# Reading a binder's interface with a DUF7344 protein

The binder covers a largely helical surface of a DUF7344 domain-containing protein from Halobacteriales, where nonpolar side chains lie among charged ones. Our starting design is a three-helix minibinder of 67 residues.

Target sequence: MSGRTTGLAAWPSTADDADRLFAALGSASRREALAELGRRDDPAEVADLAASLAESTDRPDDADEVAVRLWHIDLPKLADLGLVTVDYGTRVAELTPDGRHAAAVTARHENGQ

Starting binder: MSEEEREREFRREWLEFLIPPGLIYLAARGIKDPKKALRAILEYFPDFKPEERRELFEMLEEALKAQ

Computed backbone of the complex, before any changes:
């Protein structure tokens, strides 16, 4: 039981952490990325993640544009919050334990089913 | 479990996840009034539905009283 969702004990513990969490989770595109990572059991290549997100949105986004946004904006923000880790050499993103928890709750909310 | 119960459980879990960071955020800004608290948090979640806004308000109201 220990260690499942408490790998980052006392986080968020400051107003800056809470503000960053809200800023990250307030973006629909970041919540969608988090939820997609949560639907996967394994780390995800950014290109694959982008392709999935481009197909699942109502907007006519192309996967290359989504990948640029993920790589330069969304994933760095999620990583700064300790919700994902990014391997720059392989371009793979992986949820942290806190990220797994947030993704699970976000995925249930977005699906409604 | 009914569809409505499942949706309510999802909504409750998501909103409950936001309350602890929300209280830290509100305390740092000196916000103690539940209506002001709701407006401040909703600036980050403009796509919340009416049911989500109502439940968030109730949770904030209860949490702020307990402080």
């Amino acid at each position: 039981m220990s260690g499942r969702t408490t790998g980052l004990a006392a986080w968020p513990s400051t107003a800056d952490d809470a503000d960053r969490l809200f800023a990250a989770l307030g973006s629909a595109s970041r919540r969608e990325a988090l939820a997609e990572l949560g639907r996967r059991d394994d780390p995800a290549e950014v290109a694959d993640l982008a392709a999935s997100l481009a197909e699942s949105t109502d907007r006519p986004d192309d996967a290359d544009e989504v990948a640029v946004r993920l790589w330069h904006i969304d994933l760095p923000k999620l990583a700064d919050l300790g919700l994902v880790t990014v391997d720059y050499g392989t371009r793979v993103a992986e949820l942290t334990p806190d990220g797994r928890h947030a993704a699970a709750v976000t995925a249930r909310h977005e699906n409604g089913q | 479990m009914s569809e409505e119960e499942r949706e309510r459980e999802f909504r409750r879990e998501w909103l409950e996840f936001l309350i602890p960071p929300g209280l830290i955020y509100l305390a740092a800004r000196g916000i103690k009034d539940p209506k002001k608290a709701l407006r401040a948090i909703l600036e980050y979640f403009p796509d919340f539905k009416p049911e989500e806004r109502r439940e968030l308000f109730e949770m904030l109201e209860e949490a702020l009283k307990a402080q």

Every structure and binding effect here is computed, and none is measured. Swaps are always in the binder, and each candidate is built from the current lead and compared with it.

## 1. E7L+F17L+I24V+F45Y

Problem: Binder E7 grazes target G112, F17 contacts target H101 and A102, I24 meets target S13, T14 and A18, and F45 covers target F22, L25 and G26. Does E7L+F17L+I24V+F45Y hold the target more tightly?

Solution: Seemingly not; its predicted grip loosens greatly, and no reliable pose emerges. Three nonpolar contacts change together, so we cannot blame one.

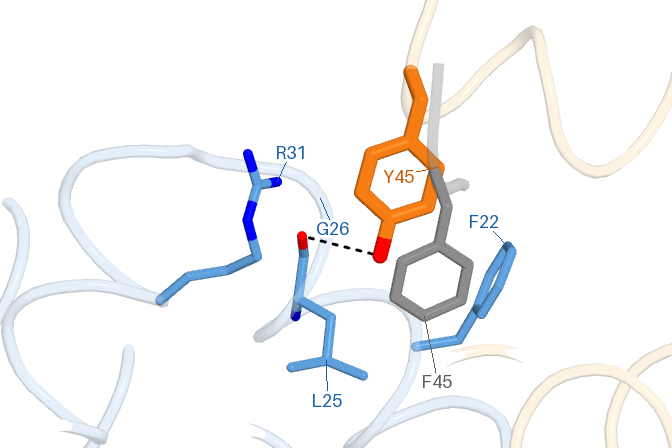
F45Y, with the old side chain gray, the new one orange, and target F22, L25, G26 and R31 blue. Each close-up shows one of several predicted models, with close polar atoms joined by dashes; the text follows the consensus of the predictions, so the two can differ.

## 2. G22I+I41W

Problem: Binder G22, in helix 1, brushes target F22, while I41, in helix 2, rests against that ring. Is G22I+I41W a tighter or a looser binder?

Solution: Much looser, by prediction, with no dependable placement. Two larger side chains may crowd the ring.

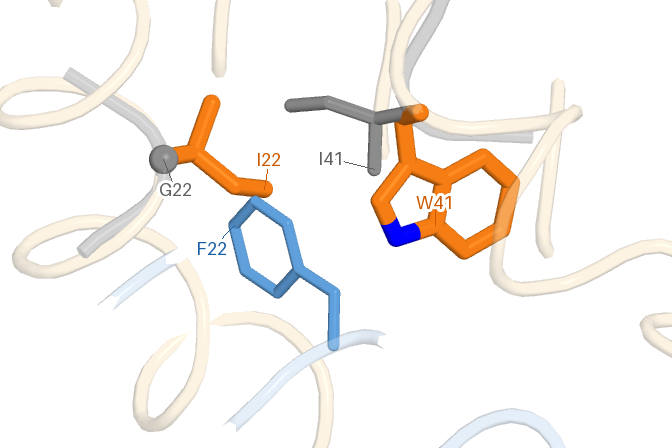
I41W and G22I beside target F22.

## 3. Y44F

Problem: Binder Y44, in helix 2, hydrogen-bonds to target D19 and lies against target D19, F22 and A23. Does Y44F bind better?

Solution: No, it is predicted to bind worse, and its pose is uncertain. Phenylalanine lacks only the hydroxyl, suggesting that the hydrogen bond matters.

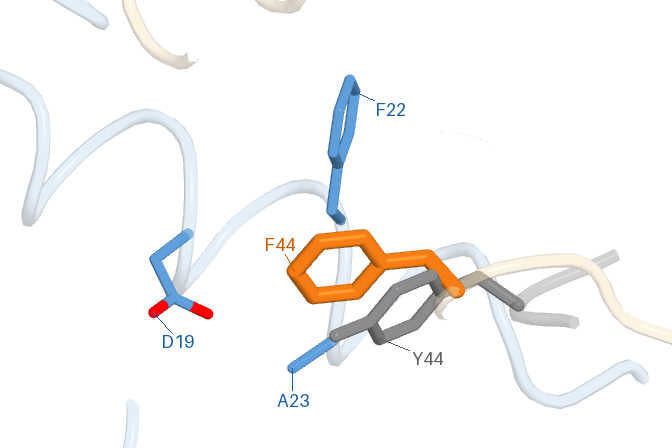
Y44F with target D19, F22 and A23.

## 4. F10Y+Y44L

Problem: Binder F10, in helix 1, leans on target R108, and Y44 bonds to target D19. Does F10Y+Y44L enhance binding?

Solution: No, computed binding is greatly diminished, with no trustworthy pose. Losing both ring and hydroxyl at position 44 may cost more than the hydroxyl alone, though F10Y could contribute.

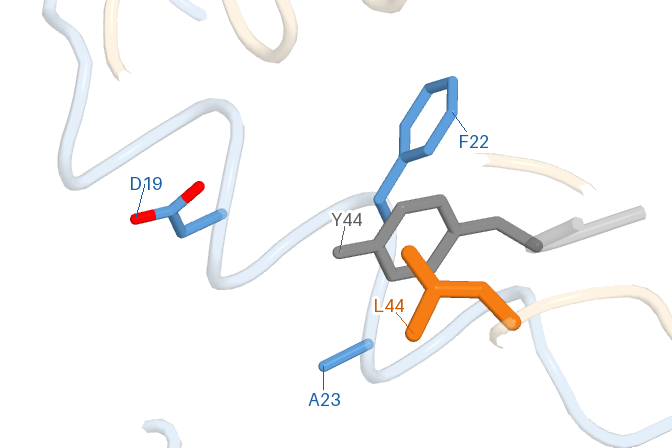
Y44L with target D19, F22 and A23.

## 5. L18F

Problem: Binder L18, in helix 1, sits against target F22. Does L18F tighten the hold?

Solution: Seemingly not; the modelled grip loosens and the contacts are unresolved. A rigid ring may fit this space less well than leucine.

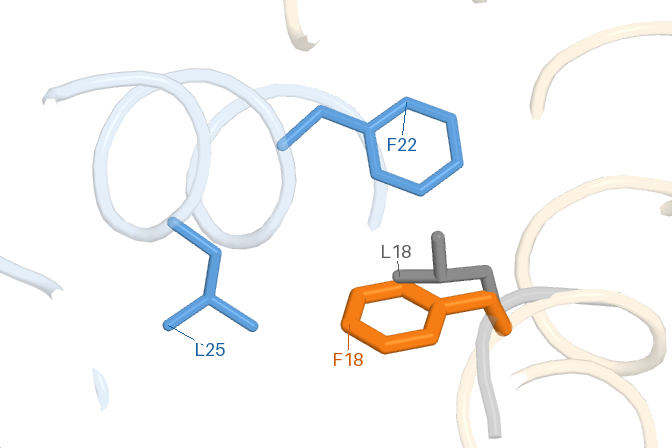
L18F overlaid on the earlier pose, near target F22 and L25.

## 6. F45A

Problem: From a binder loop, F45 reaches target F22, L25 and G26. Is F45A tighter or looser than the current lead?

Solution: Far looser in the prediction, without a convincing pose. A methyl group probably cannot cover the nonpolar patch that the ring buries.

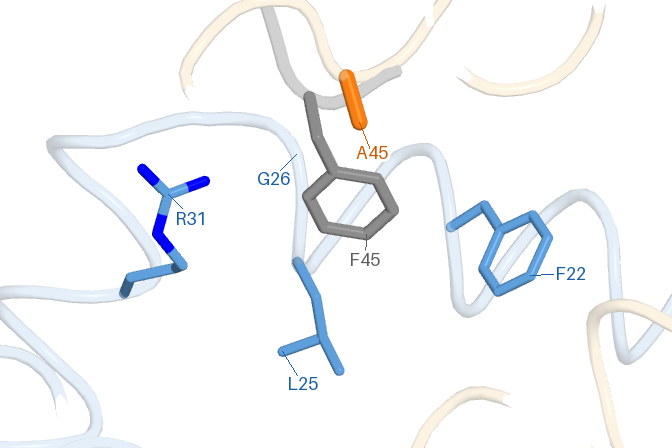
F45A overlaid on the earlier pose, near target F22, L25 and G26.

## 7. R6E+Y44F

Problem: Binder R6, in helix 1, has no steady target partner, while Y44 bonds to target D19. Does R6E+Y44F improve binding?

Solution: No, predicted binding falls, and placement is unreliable. The charge reversal apparently fails to make up for the missing hydroxyl.

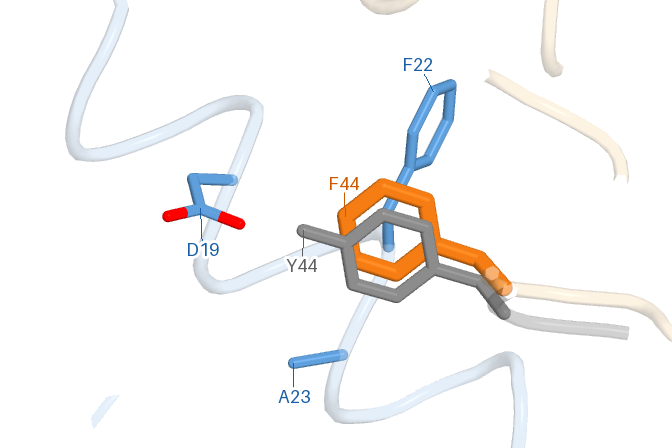
Y44F beside target D19, F22 and A23.

## 8. F10K+E13F+F17M+Y25H

Problem: Along binder helix 1, F10 touches target R108, E13 forms a salt bridge with it, F17 meets target H101 and A102, and Y25 meets target D19. Is binding enhanced by F10K+E13F+F17M+Y25H?

Solution: No, modelled binding is diminished, with no clear pose. Removing an acid and adding lysine beside an arginine is plausibly unfavorable, but no swap is isolated.

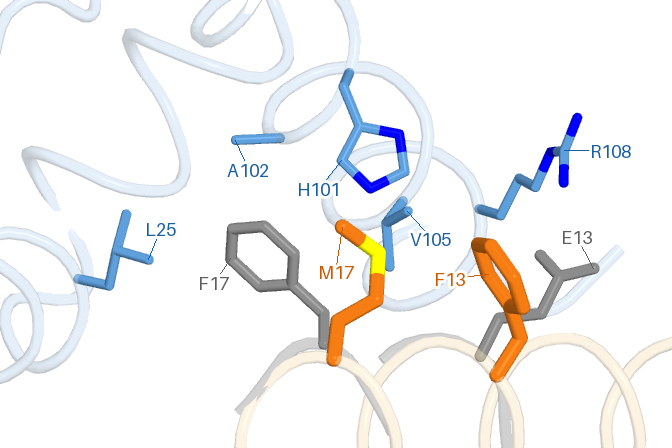
F17M and E13F overlaid on the earlier pose, near target H101, A102 and R108.

## 9. E52D

Problem: Binder E52, in helix 3, touches and hydrogen-bonds to target H109. Does E52D grip more firmly?

Solution: Seemingly not; the computed hold weakens and the arrangement is uncertain. Aspartate keeps the charge but may position its carboxylate poorly.

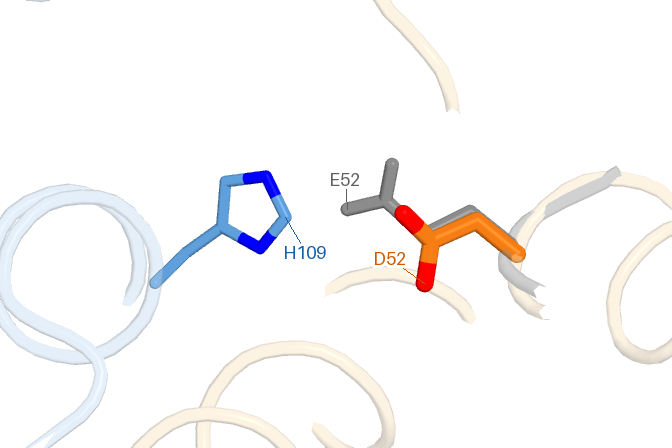
E52D overlaid on the earlier pose, near target H109.

## 10. F10D

Problem: Binder F10 lays its ring against target R108. Does F10D make a tighter or a looser binder?

Solution: Tighter, by prediction, so it replaces the starting design as the current lead. D10 still touches target R108, while binder Y25 leaves target D19. A negative side chain probably suits the positive arginine.

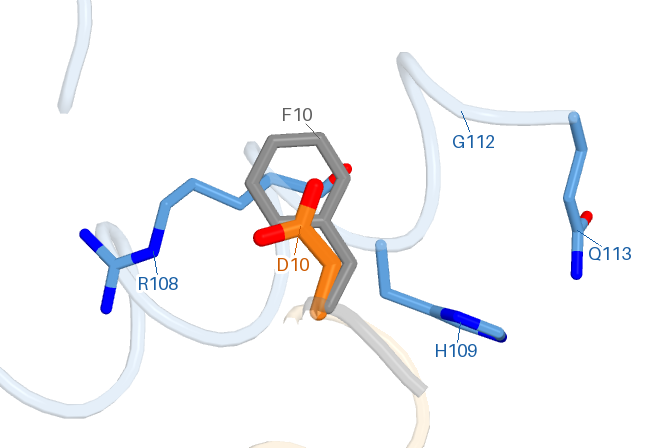
F10D with target R108, H109, G112 and Q113.

## 11. G22I+D47Y

Problem: In the current lead, G22 grazes target F22, and loop residue D47 grazes target A28. Does G22I+D47Y bind better?

Solution: No, it is expected to bind far worse, and no credible pose appears. Both candidates containing G22I fare badly, hinting at crowding, although neither tests it alone.

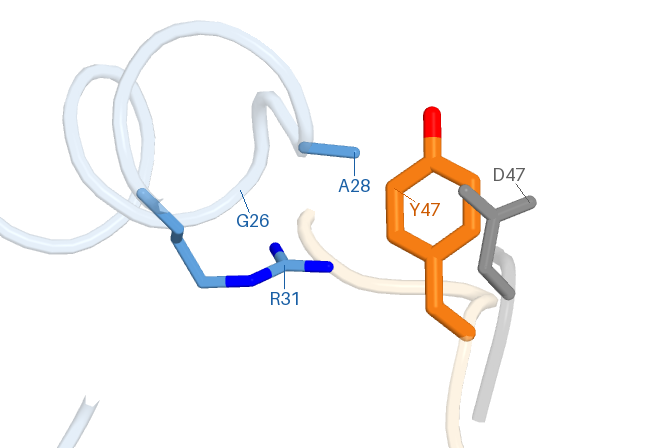
D47Y overlaid on the earlier pose, near target G26, A28 and R31.

## 12. F17I+I24Y

Problem: In binder helix 1, F17 now contacts target W11, H101, A102 and V105, and I24 contacts target S13 and T14. Does F17I+I24Y enhance binding?

Solution: No, predicted binding is sharply diminished, leaving the contacts unknown. Isoleucine may cover less surface, or tyrosine may crowd the target loop.

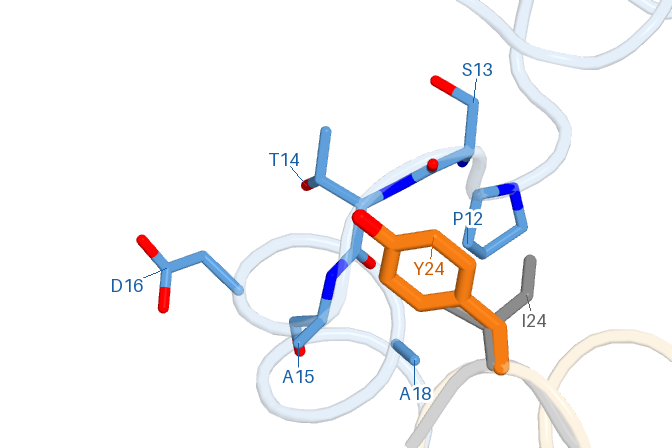
I24Y overlaid on the earlier pose, near target S13, T14 and A18.

## 13. G22D+Y25F

Problem: Binder G22 skims target F22, and binder Y25 now rests on that ring. Does G22D+Y25F hold on more tightly?

Solution: Seemingly not; the modelled grip is far weaker, with no settled pose. Burying a charge beside the ring could be costly, though the lost hydroxyl may also matter.

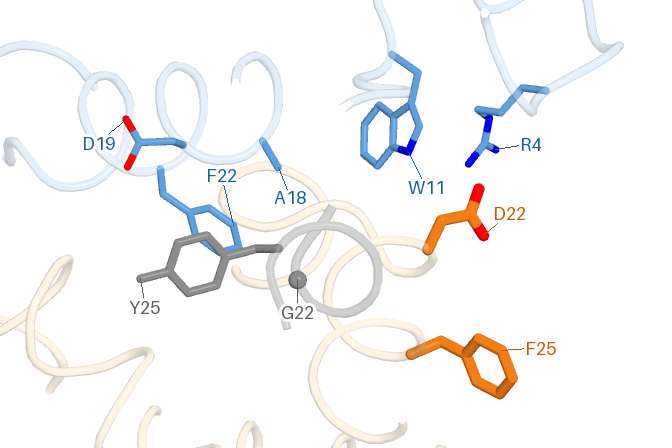
G22D and Y25F overlaid on the earlier pose, near target D19 and F22.

## 14. E7R+W14F

Problem: In binder helix 1, E7 touches target G112, and W14 lies against target R31, V105 and H109. Is E7R+W14F tighter or looser?

Solution: Tighter, as computed, and it becomes the current lead. Both positions keep their partners, and F14 adds target T106, while binder E52 stops packing against target H109. The smaller ring may seat better, but either swap could be responsible.

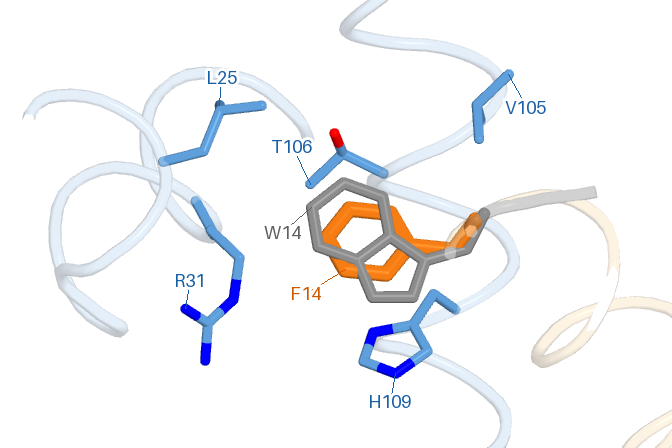
W14F with target R31, V105, T106 and H109.

## 15. R39E+E52S

Problem: Binder R39, in helix 2, makes no lasting target contact, and E52 still hydrogen-bonds to target H109. Does R39E+E52S improve binding?

Solution: Yes, predicted binding goes up, and both swaps carry forward. S52 hydrogen-bonds to target H109 and Q113. Binder R11 gains a bond to the backbone of target G112, and binder E13 packs against target R108. Serine's compact hydroxyl may suit the target's tail, though R39E could contribute.

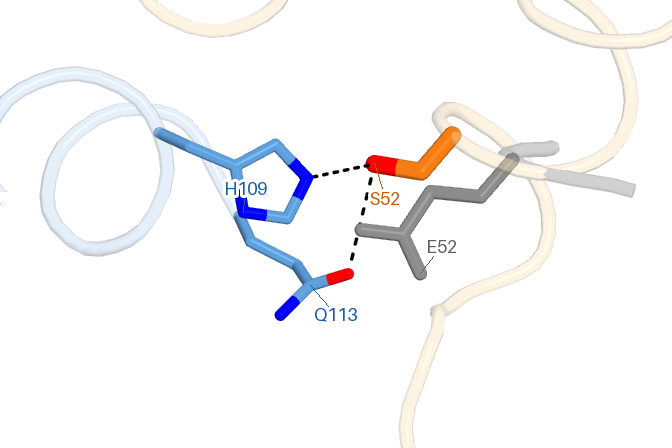
E52S with target H109 and Q113.

## 16. P20T

Problem: Binder P20, in helix 1, rests on target W11. Is binding enhanced by P20T?

Solution: No, computed binding is diminished. T20 has no steady partner, binder P21 loses target W11, and binder L15 loses target H109. Replacing proline may shift how this helix sits.

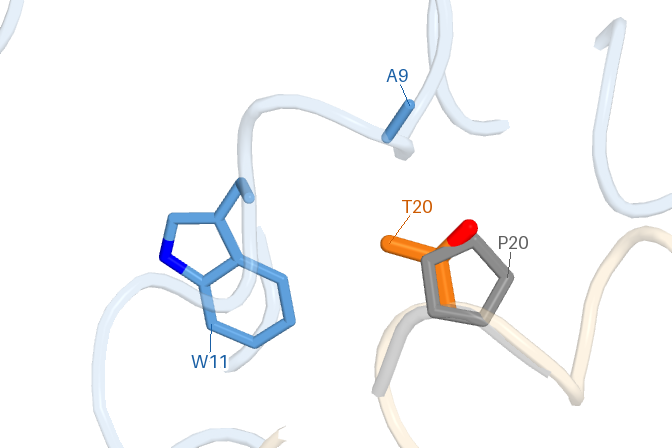
P20T with target A9 and W11.

## 17. S52E

Problem: Binder S52 hydrogen-bonds to target H109 and Q113. Does S52E strengthen the hold?

Solution: Seemingly not; the predicted grip loosens. E52 bonds only to target H109. Binder R7 and K49 gain bonds to target Q113, but binder D10 loses its salt bridge with target R108, and binder R11 loses its contact with target H109 and its bond to target G112. This reversal supports serine's own contribution.

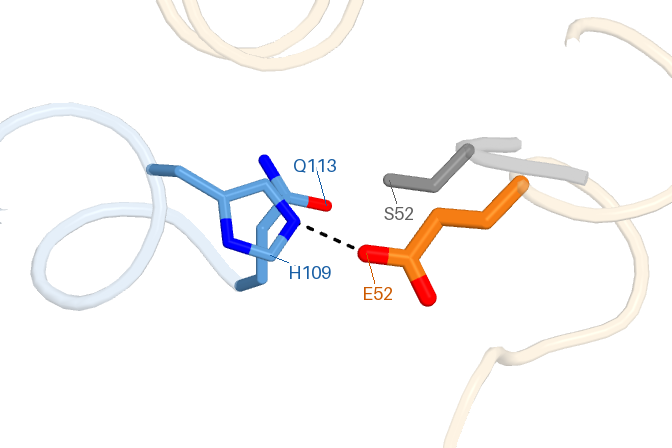
S52E with target H109 and Q113.

## 18. P20T+K35R+L38A+F57H

Problem: Binder P20 touches target W11, while K35 and L38 in binder helix 2 and F57 in helix 3 lack steady target contacts. Is P20T+K35R+L38A+F57H tighter or looser?

Solution: Tighter, by prediction, making it the current lead. T20 keeps target W11 this time, binder D47 gains target A28, and binder R7 and R11 lose target G112. These contacts do not explain the gain. Since P20T alone hurts, the other swaps presumably help indirectly.

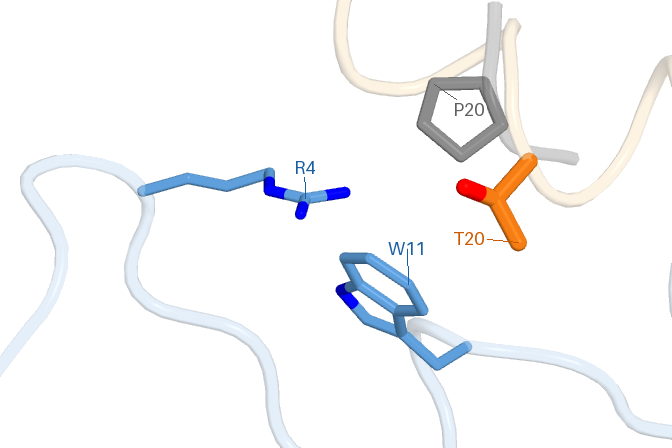
P20T with target R4 and W11.

## 19. F14A+F45L

Problem: Binder F14 contacts target R31, V105, T106 and H109, and F45 covers target F22, L25 and G26. Does F14A+F45L bind better?

Solution: No, modelled binding is far worse, with no reliable pose. Removing both rings probably leaves nonpolar surface uncovered.

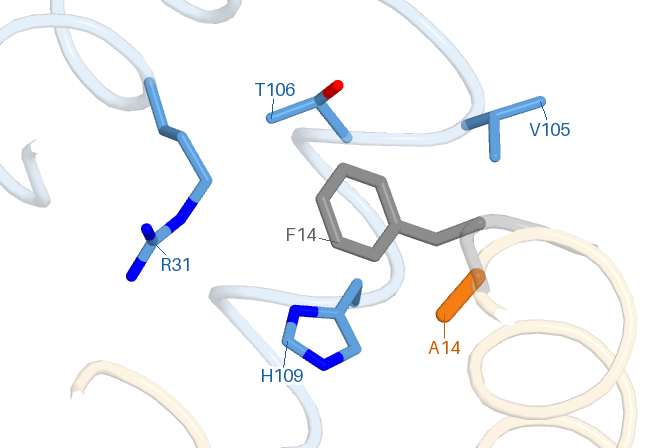
F14A overlaid on the earlier pose, near target R31, V105, T106 and H109.

## What this target wants

Candidate 18 is the best overall, with predicted binding far better than the start. It carries E7R+F10D+W14F+P20T+K35R+L38A+R39E+E52S+F57H.

Final binder: MSEEERRREDRREFLEFLITPGLIYLAARGIKDPRKAAEAILEYFPDFKPESRRELHEMLEEALKAQ

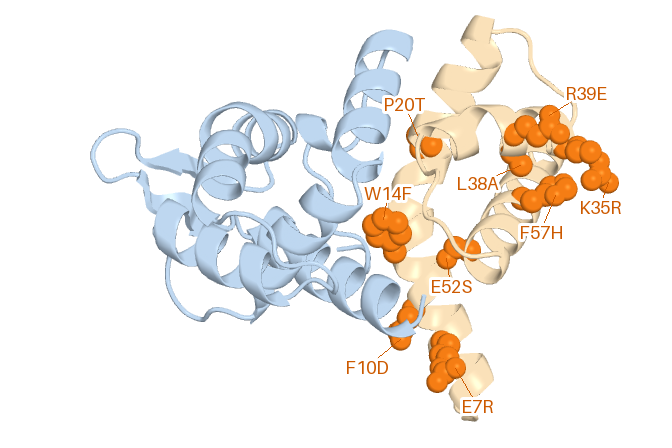
The final complex, with the target pale blue, the binder pale orange, and side chains that differ from the start as orange spheres.

The predictions favor a close nonpolar fit around target F22, supplied by binder L18, P21, Y25, I41, Y44 and F45. Single swaps support leucine at 18, a phenyl ring at 45, and tyrosine at 44, whose hydroxyl reaches target D19. Binder F14 and F17 add aromatic cover along the target helix from H101 to H109.

At the polar edge, they favor acids at binder positions 10 and 13 facing target R108, and a small hydroxyl at 52 for target H109 and Q113. Binder D47 adds a modelled salt bridge with target R31.

They disfavor removing the hydroxyl at binder position 44, shrinking 45, placing a ring at 18, or putting an acid at 52. Bulk or charge at binder G22 also looks risky, although that evidence comes only from combined swaps.